Substitutions in a minibinder against a restriction enzyme domain

The starting design, a 90-residue minibinder, drapes a long acidic loop over the target's lysine-rich strands and rests its second and third helices on neighbouring surfaces. The target is a Type I restriction enzyme R protein N-terminal domain-containing protein from Cytophagales.

Target: MMQPIADLTLQFPPYDYKLKKKDGKLYIFDSIAKKYRLLSPEEWVRQHCLQYITNHLQYPSGMIQIEGGIIVNQLQRRSDIQIFAKDGTVFMVIECKAPHVKLTEITWQQISQYQKQINSKYLVLTNGLETKLLEIDLLHQKTNTLTHFPIYS

Starting design: SRRRLRRLIRRVEKYIGDAIAESSSSEEEIDDDDEDGEEVSAPMKQLVHVYFSLRALLPQALRSSSSSSDELEKRIDEYEEKVDRLIELL

Computed backbone of the complex, before any changes:
């Protein structure tokens, strides 16, 4: 009984992540981008989420992009996970937050503004402790709340 | 308790220093083959895991008046023992 006590605090399972240290800072490996990203609470959540959707849910890694093509403003670049469908449309966008950030209610107005920038079938918000999964129904101007990640299609 | 959890987090922070960034400038990156980057030791890697686990517990401890404070104290005890062992391996 010498195994460490593993406590799954995040909703995403633990995995064998890679770390590097440079100039006193820690970096975590991003297998999609093939580079080490500065480690922060938000990046920790993002990398665990990426691992979950690719390895447990079998989302194709070749369809996943981080920070690709989205510019919110000059001072802030989004580090969202974007998953593309086979037809080139956006299947899902995942916005990752640090665990201490409380997920707020999202109004249809906020969602419709977001959809003008990225029109996705699913929108996911997660801080690793809580995850809100939304299916976007633009026709009826509403969202449907999901309890599980959808199957990639 | 909340105070005990915060003290344990600060104790771990002494060993990982300011190596964990705040999220606002998280676009910094290094290449996979960067020669100056150092591999992180197994005990340090586990300590980083413990750090984030403890940080994740803090919102839960603050959010409620500890409806199961015995359970929280037990988890803190387990993490503290793990921290003690990991520090000895550093």
């Amino acid at each position: 009984m010498m195994q460490p006590i593993a406590d799954l605090t995040l909703q995403f399972p633990p995995y064998d992540y890679k770390l590097k240290k440079k100039d006193g800072k820690l970096y975590i490996f991003d297998s999609i981008a093939k580079k080490y990203r500065l480690l922060s609470p938000e990046e920790w959540v993002r990398q665990h989420c990426l691992q979950y959707i690719t390895n447990h849910l079998q989302y194709p890694s070749g369809m996943i992009q981080i920070e690709g093509g989205i510019i919110v403003n000059q001072l802030q670049r989004r580090s969202d996970i974007q998953i593309f469908a086979k037809d080139g449309t956006v299947f899902m966008v995942i916005e990752c937050k640090a665990p201490h950030v409380k997920l707020t209610e999202i109004t249809w107005q906020q969602i419709s503004q977001y959809q003008k920038q990225i029109n996705s079938k699913y929108l996911v918000l997660t801080n690793g402790l809580e995850t809100k999964l939304l299916e976007i129904d633009l026709l009826h101007q509403k969202t449907n709340t999901l309890t599980h990640f959808p199957i990639y299609s | 308790s909340r105070r005990r959890l915060r003290r344990l987090i600060r104790r771990v922070e002494k060993y990982i220093g300011d190596a964990i960034a705040e999220s606002s400038s998280s676009e910094e990156e290094i290449d996979d083959d960067d020669e100056d980057g150092e591999e992180v030791s197994a005990p340090m890697k586990q300590l980083v895991h413990v750090y984030f686990s403890l940080r994740a517990l803090l919102p839960q401890a603050l959010r409620s008046s500890s409806s199961s404070s015995d359970e929280l104290e037990k988890r803190i005890d387990e993490y503290e023992e793990k921290v003690d062992r990991l520090i000895e391996l550093l």

All structures and binding outcomes here are computed, not measured. Each variant is built on and compared with the incumbent, the best design so far. Substitutions always belong to the binder.

1. Problem: Binder loop residue D18 grazes target G24, and E78 in helix 3 packs against target I5. Is tighter or looser binding predicted after D18G/E78V? Solution: Neither, really. G18 still grazes and V78 finds no lasting partner, suggesting the I5 contact is dispensable.

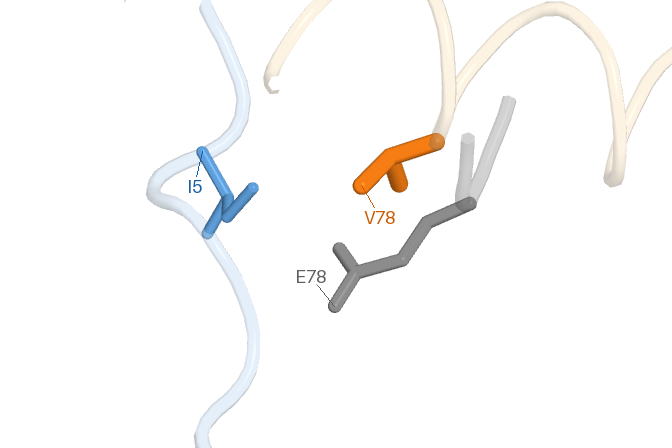
E78V beside target I5, with the old side chain gray, the new one orange and target residues blue. Here and below, any dashes link polar atoms that lie close in one sampled model; a bond that most other predictions lack is treated as absent in the text.

2. Problem: Binder R75, also in helix 3, forms a salt bridge with target D7. Does R75F/E78I damage the interface? Solution: No, predicted binding holds. I78 makes no stable contact, but binder F75 and L57 meet target L8, so hydrophobic packing may offset the lost bridge.

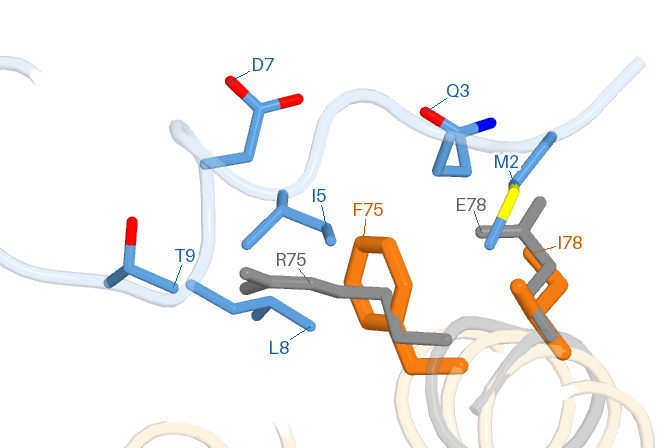
R75F/E78I near target I5, D7 and L8.

3. Problem: In the binder loop, E28 contacts target K25, Y27 and L38, while V40 rests on target L19 and K20. Is binding enhanced by E28N/V40Y? Solution: No, it is predicted to be greatly diminished. N28 keeps only L38, and Y40 meets target L19, K21 and L26. Tyrosine may be too bulky here, though neither substitution is tested alone.

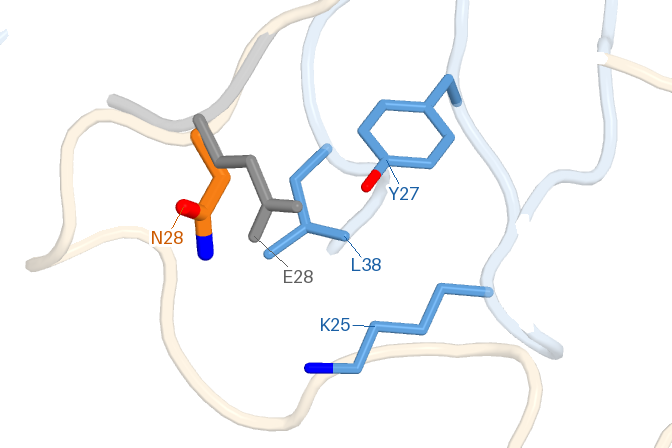
E28N with target K25, Y27 and L38.

4. Problem: Binder loop residue E38 pairs backbones with target K21, and V48 in helix 2 touches target L19. Does E38F/V48I leave affinity intact? Solution: No, predicted affinity drops sharply. I48 adds target Y17 and W44, but F38 loses the backbone bond and the binder sits differently. Disturbed loop pairing may be responsible.

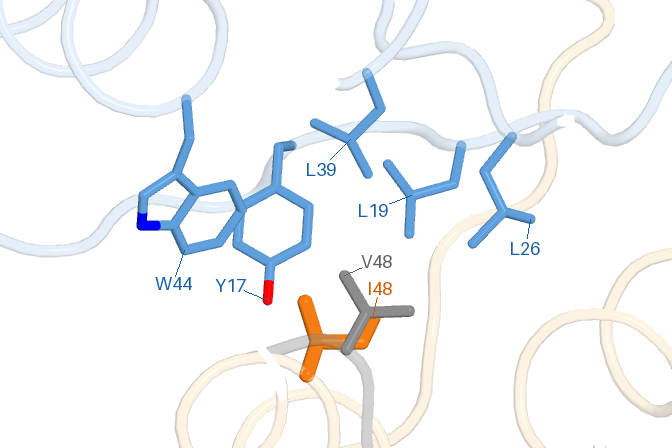
V48I among target Y17, L19 and W44.

5. Problem: Binder A56 in helix 2 lies against target T9, and R75 bridges to target D7. Is A56N/R75K a gain, a loss or neutral? Solution: Neutral, as modelled. N56 touches target P99 and K75 has no consistent partner, so that bridge again looks expendable.

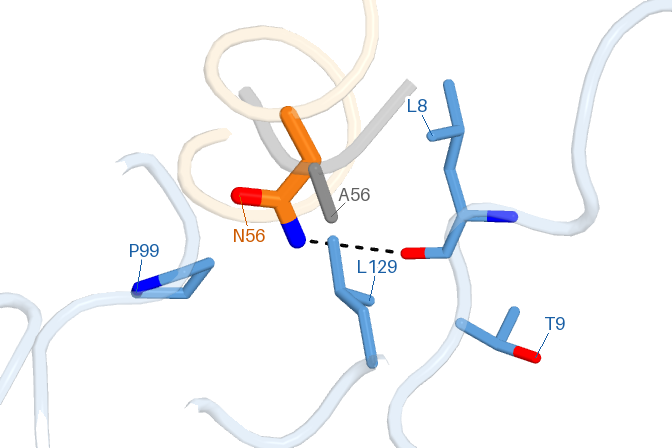
A56N near target T9, P99 and L129.

6. Problem: Binder loop residue I30 nestles among target K20, K22, Y27 and Y36, pairing backbones with Y36; A56 touches target T9. Is I30P/A56P a neutral change? Solution: No, it is predicted to be detrimental. Neither proline holds a contact, and binder E28 releases target K25 and Y27. Lacking an amide hydrogen, proline could disrupt both loop pairing and helix 2.

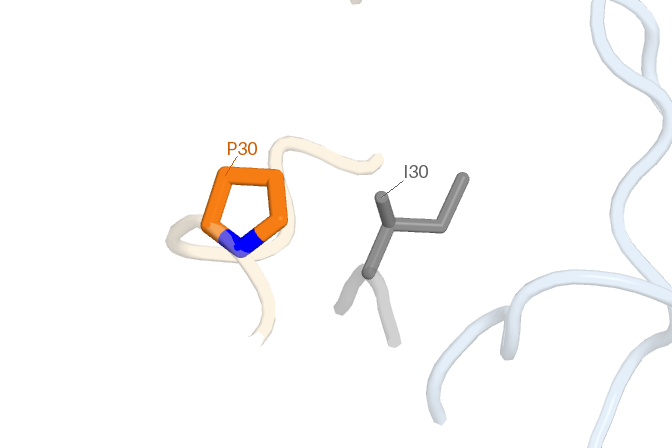
I30P, with the old binder overlaid on the new pose and no target residue near enough to draw.

7. Problem: Binder loop residue A19 touches target K25 and L26, while E28 contacts target K25, Y27 and L38. Tighter or looser after A19G/E28G? Solution: Neither is predicted. The glycines retain backbone bonds to target L26 and L38, and G19 adds one to target G24. Backbone pairing apparently matters more here than side chains.

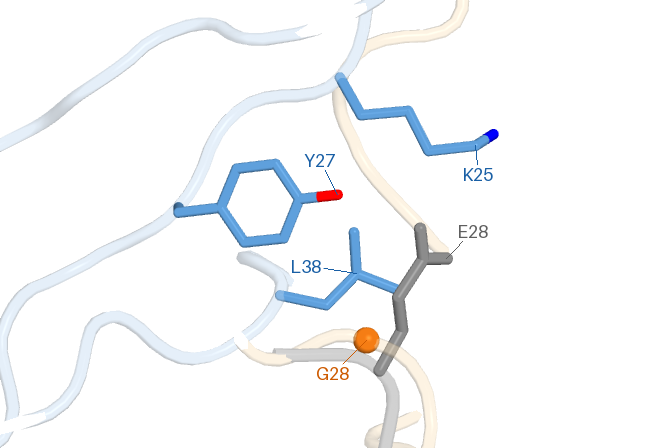
E28G with target K25, Y27 and L38.

8. Problem: Binder D18 and E28 sit as before, loop residue E29 bridges to target K35 and R37, and K82 in helix 3 touches target P4. Does D18A/E28R/E29D/K82M harm the interface? Solution: No, modelled binding holds. R28 only brushes target Y27, but D29 keeps the R37 bridge, A18 meets target K21, K25 and L26, and M82 reaches target I5. Gains and losses may cancel.

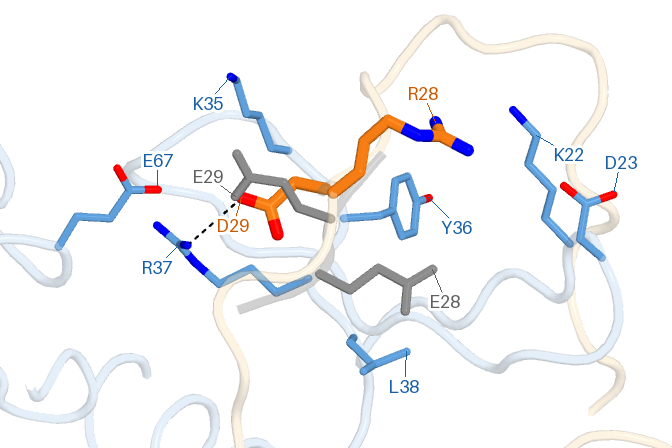
E28R/E29D near target K35, R37 and L38.

9. Problem: Binder E28 bridges to target K25, and E78 touches target I5. Does E28D/E78Y enhance binding? Solution: Yes, predicted binding improves, making this the incumbent. D28 retains only target L38, Y78 packs against target A6, and binder D18 gains a hydrogen bond to target K25. With salt bridges lost at binder positions 28 and 75, the contacts offer no clear explanation.

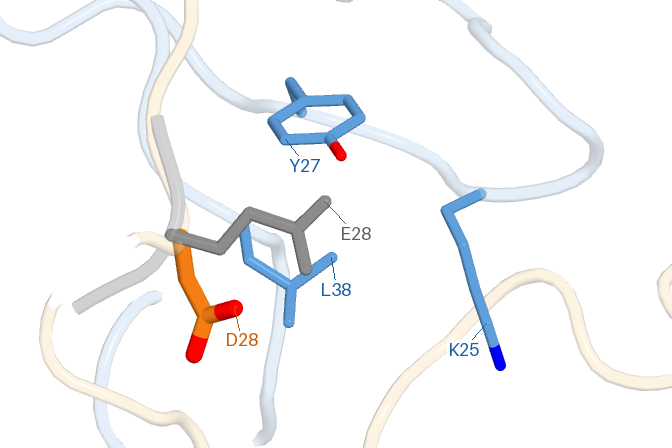
E28D with target K25, Y27 and L38.

10. Problem: Binder loop residue G37 skims target K20, K21 and K22, while H49 in helix 2 touches target W44. Does G37A/H49R leave affinity unchanged? Solution: No, predicted affinity increases, and both substitutions carry forward. A37 packs against K20; R49 bridges to target D7 and lies along target P14, Y17 and W44. Arginine's reach and charge plausibly suit this aromatic patch with an acid nearby, though alanine may contribute.

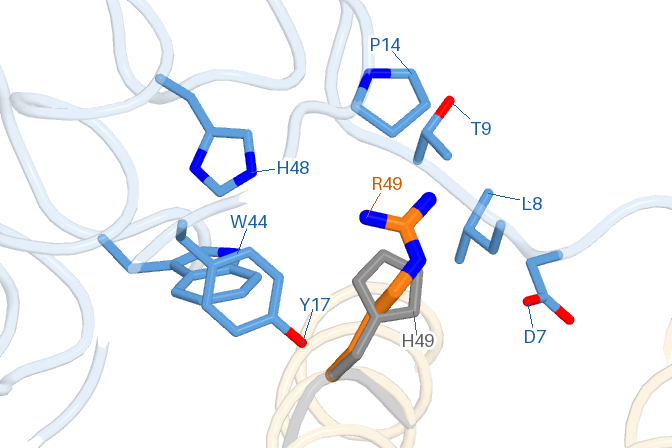
H49R among target D7, P14, Y17 and W44.

11. Problem: Binder A19 pairs with target L26, and V40 touches target L19 and K20. In helix 2, F52 covers target L39, S40, P41 and W44, and A56 now touches target L129. Is A19P/V40I/F52W/A56L a gain, a loss or neutral? Solution: A large predicted loss. P19 abandons L26, and binder I20 loses its packing. W52 keeps the same partners, while I40 and L56 add some. Broken pairing or crowding could outweigh those additions.

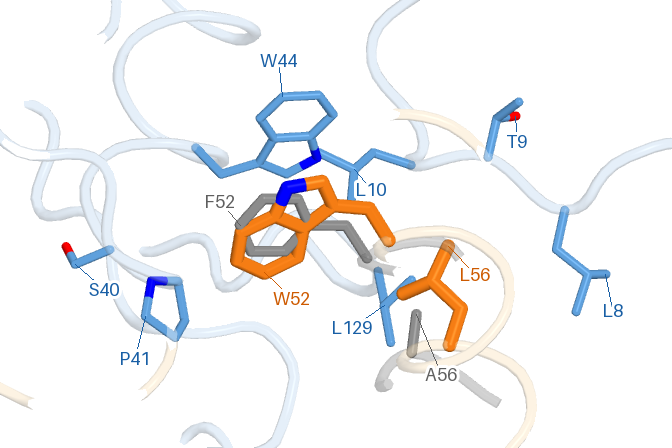
F52W/A56L near target T9, P41, W44 and L129.

12. Problem: Binder A37 and R49 hold their recent contacts, S53 in helix 2 hydrogen-bonds to target L8's backbone, and Y78 now engages target I5 and D7. Is A37N/R49N/S53V/Y78N neutral? Solution: No, it is predicted to be severely detrimental. N37 and N78 make little contact, V53 packs without the hydrogen bond, and N49 bonds to target Y17 and W44 but misses D7 and P14. Shortening positions 49 and 78 may be costly.

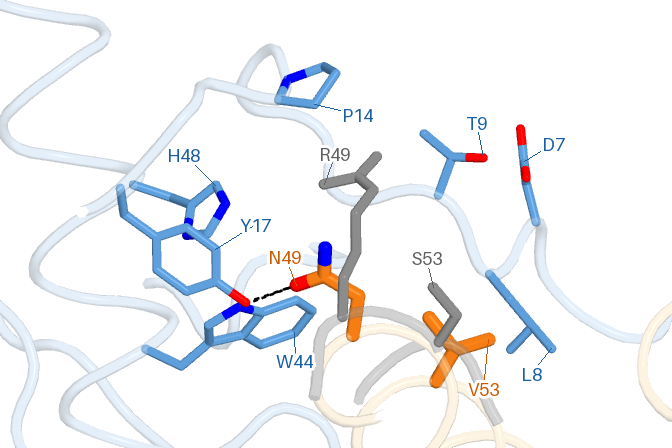
R49N/S53V near target D7, L8, Y17 and W44.

13. Problem: Binder D18 hydrogen-bonds to target K25. In helix 2, A56 touches target L129, P59 touches target H100, and Q60 skims target L8 and L129. Tighter or looser after D18V/A56D/P59I/Q60K? Solution: Tighter, by prediction, giving a new incumbent. V18 packs against target K21, G24 and L26, and I59 against target P99, H100 and L129. D56 and K60 both hydrogen-bond to target T9. Broader packing, added polar bonds and a proline-free helix could all help.

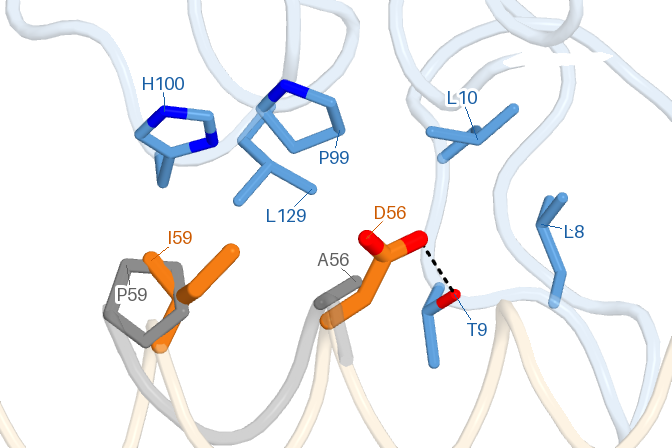
A56D/P59I near target T9, P99, H100 and L129.

14. Problem: In the binder loop, A21 touches target L38, D28 now contacts target K25, Y27 and L38, I30 pairs with target Y36, and A37 touches target K20. Does A21L/D28N/I30K/A37G damage the interface? Solution: Yes, predicted binding suffers. L21, N28 and G37 make little contact, while K30 pairs with L38 instead, close to positively charged target R46. The loop seems to slip without its hydrophobic anchor.

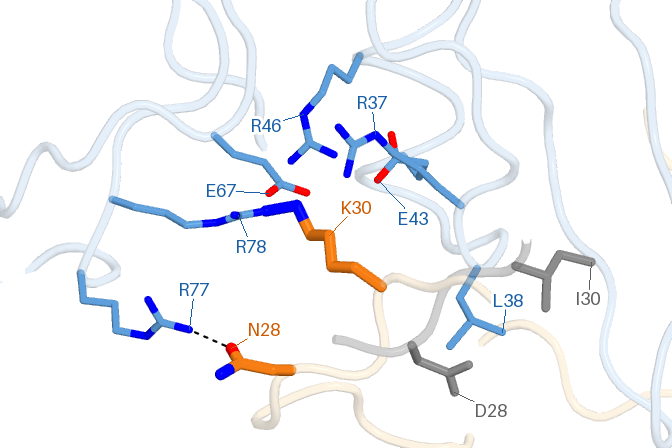
D28N/I30K near target R37, L38 and R46, with the old binder overlaid on the new pose.

15. Problem: In the binder loop, I20 touches target L26, D34 bridges to target K22, and E39 skims target L19 and K20; Q46 in helix 2 grazes target Y17. Is binding enhanced by I20W/D34W/E39I/Q46E? Solution: No, modelled binding is diminished. W20 moves to target L39, S40 and P41, W34 cannot form the bridge, I39 finds no partner, and E46 approaches acidic target D7. Loop displacement and repulsion are both plausible causes.

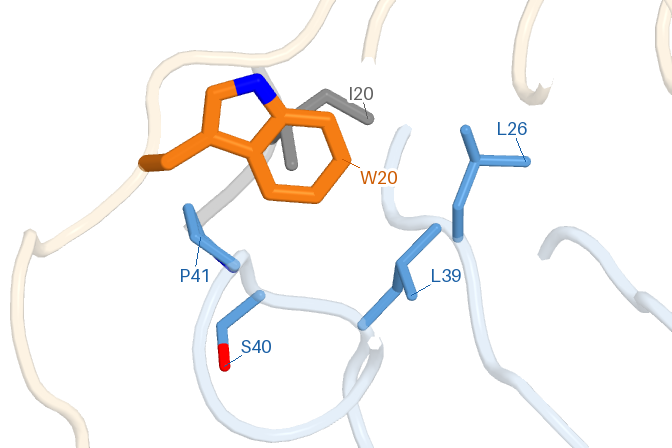
I20W near target L26, L39 and P41, with the old binder overlaid on the new pose.

16. Problem: Binder loop residue E22 brushes target S40 and P41, while E29 bridges to target K35 and R37. Does E22R/E29R leave affinity intact? Solution: Yes, predicted affinity is intact. R22 remains peripheral, and R29 still touches K35 despite R37's like charge. Binder A21 gains a backbone bond to target L39, perhaps compensating.

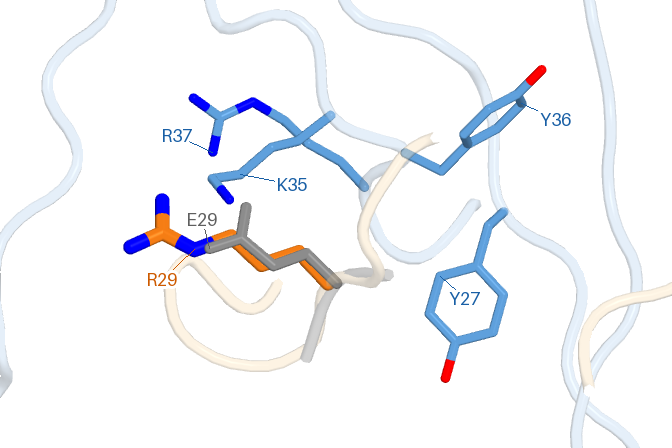
E29R near target K35 and R37.

The best design is variant 13, carrying D18V/E28D/G37A/H49R/A56D/P59I/Q60K/E78Y. Its modelled interface is confident, and its predicted binding far exceeds that of the start.

Final design: SRRRLRRLIRRVEKYIGVAIAESSSSEDEIDDDDEDAEEVSAPMKQLVRVYFSLRDLLIKALRSSSSSSDELEKRIDYYEEKVDRLIELL

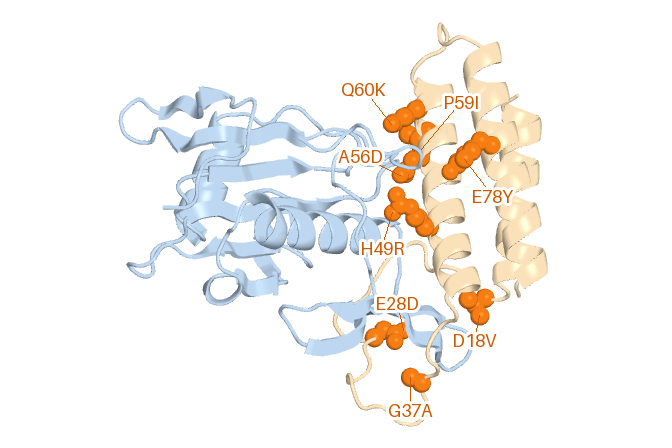
The final complex, with the target pale blue, the binder pale orange and substituted side chains as orange spheres.

Although no substitution is tested alone, the predictions favor a binder loop that pairs backbones with the target's strands, with isoleucine at 30 against target Y27 and Y36 and valine at 40 against target L19. Loop acids complement the target's lysines, but the charges at binder positions 28 and 29 appear negotiable.

In the binder's helices, they favor long, basic R49 and aromatic F52 around target W44, polar D56 and K60 at target T9, hydrophobic I59 against target P99, H100 and L129, and Y78 beside target D7. They discourage variants with proline at binder positions 19, 30 or 56, lysine at 30, bulky aromatics at 20, 34, 38 or 40, or asparagine at 49 and 78.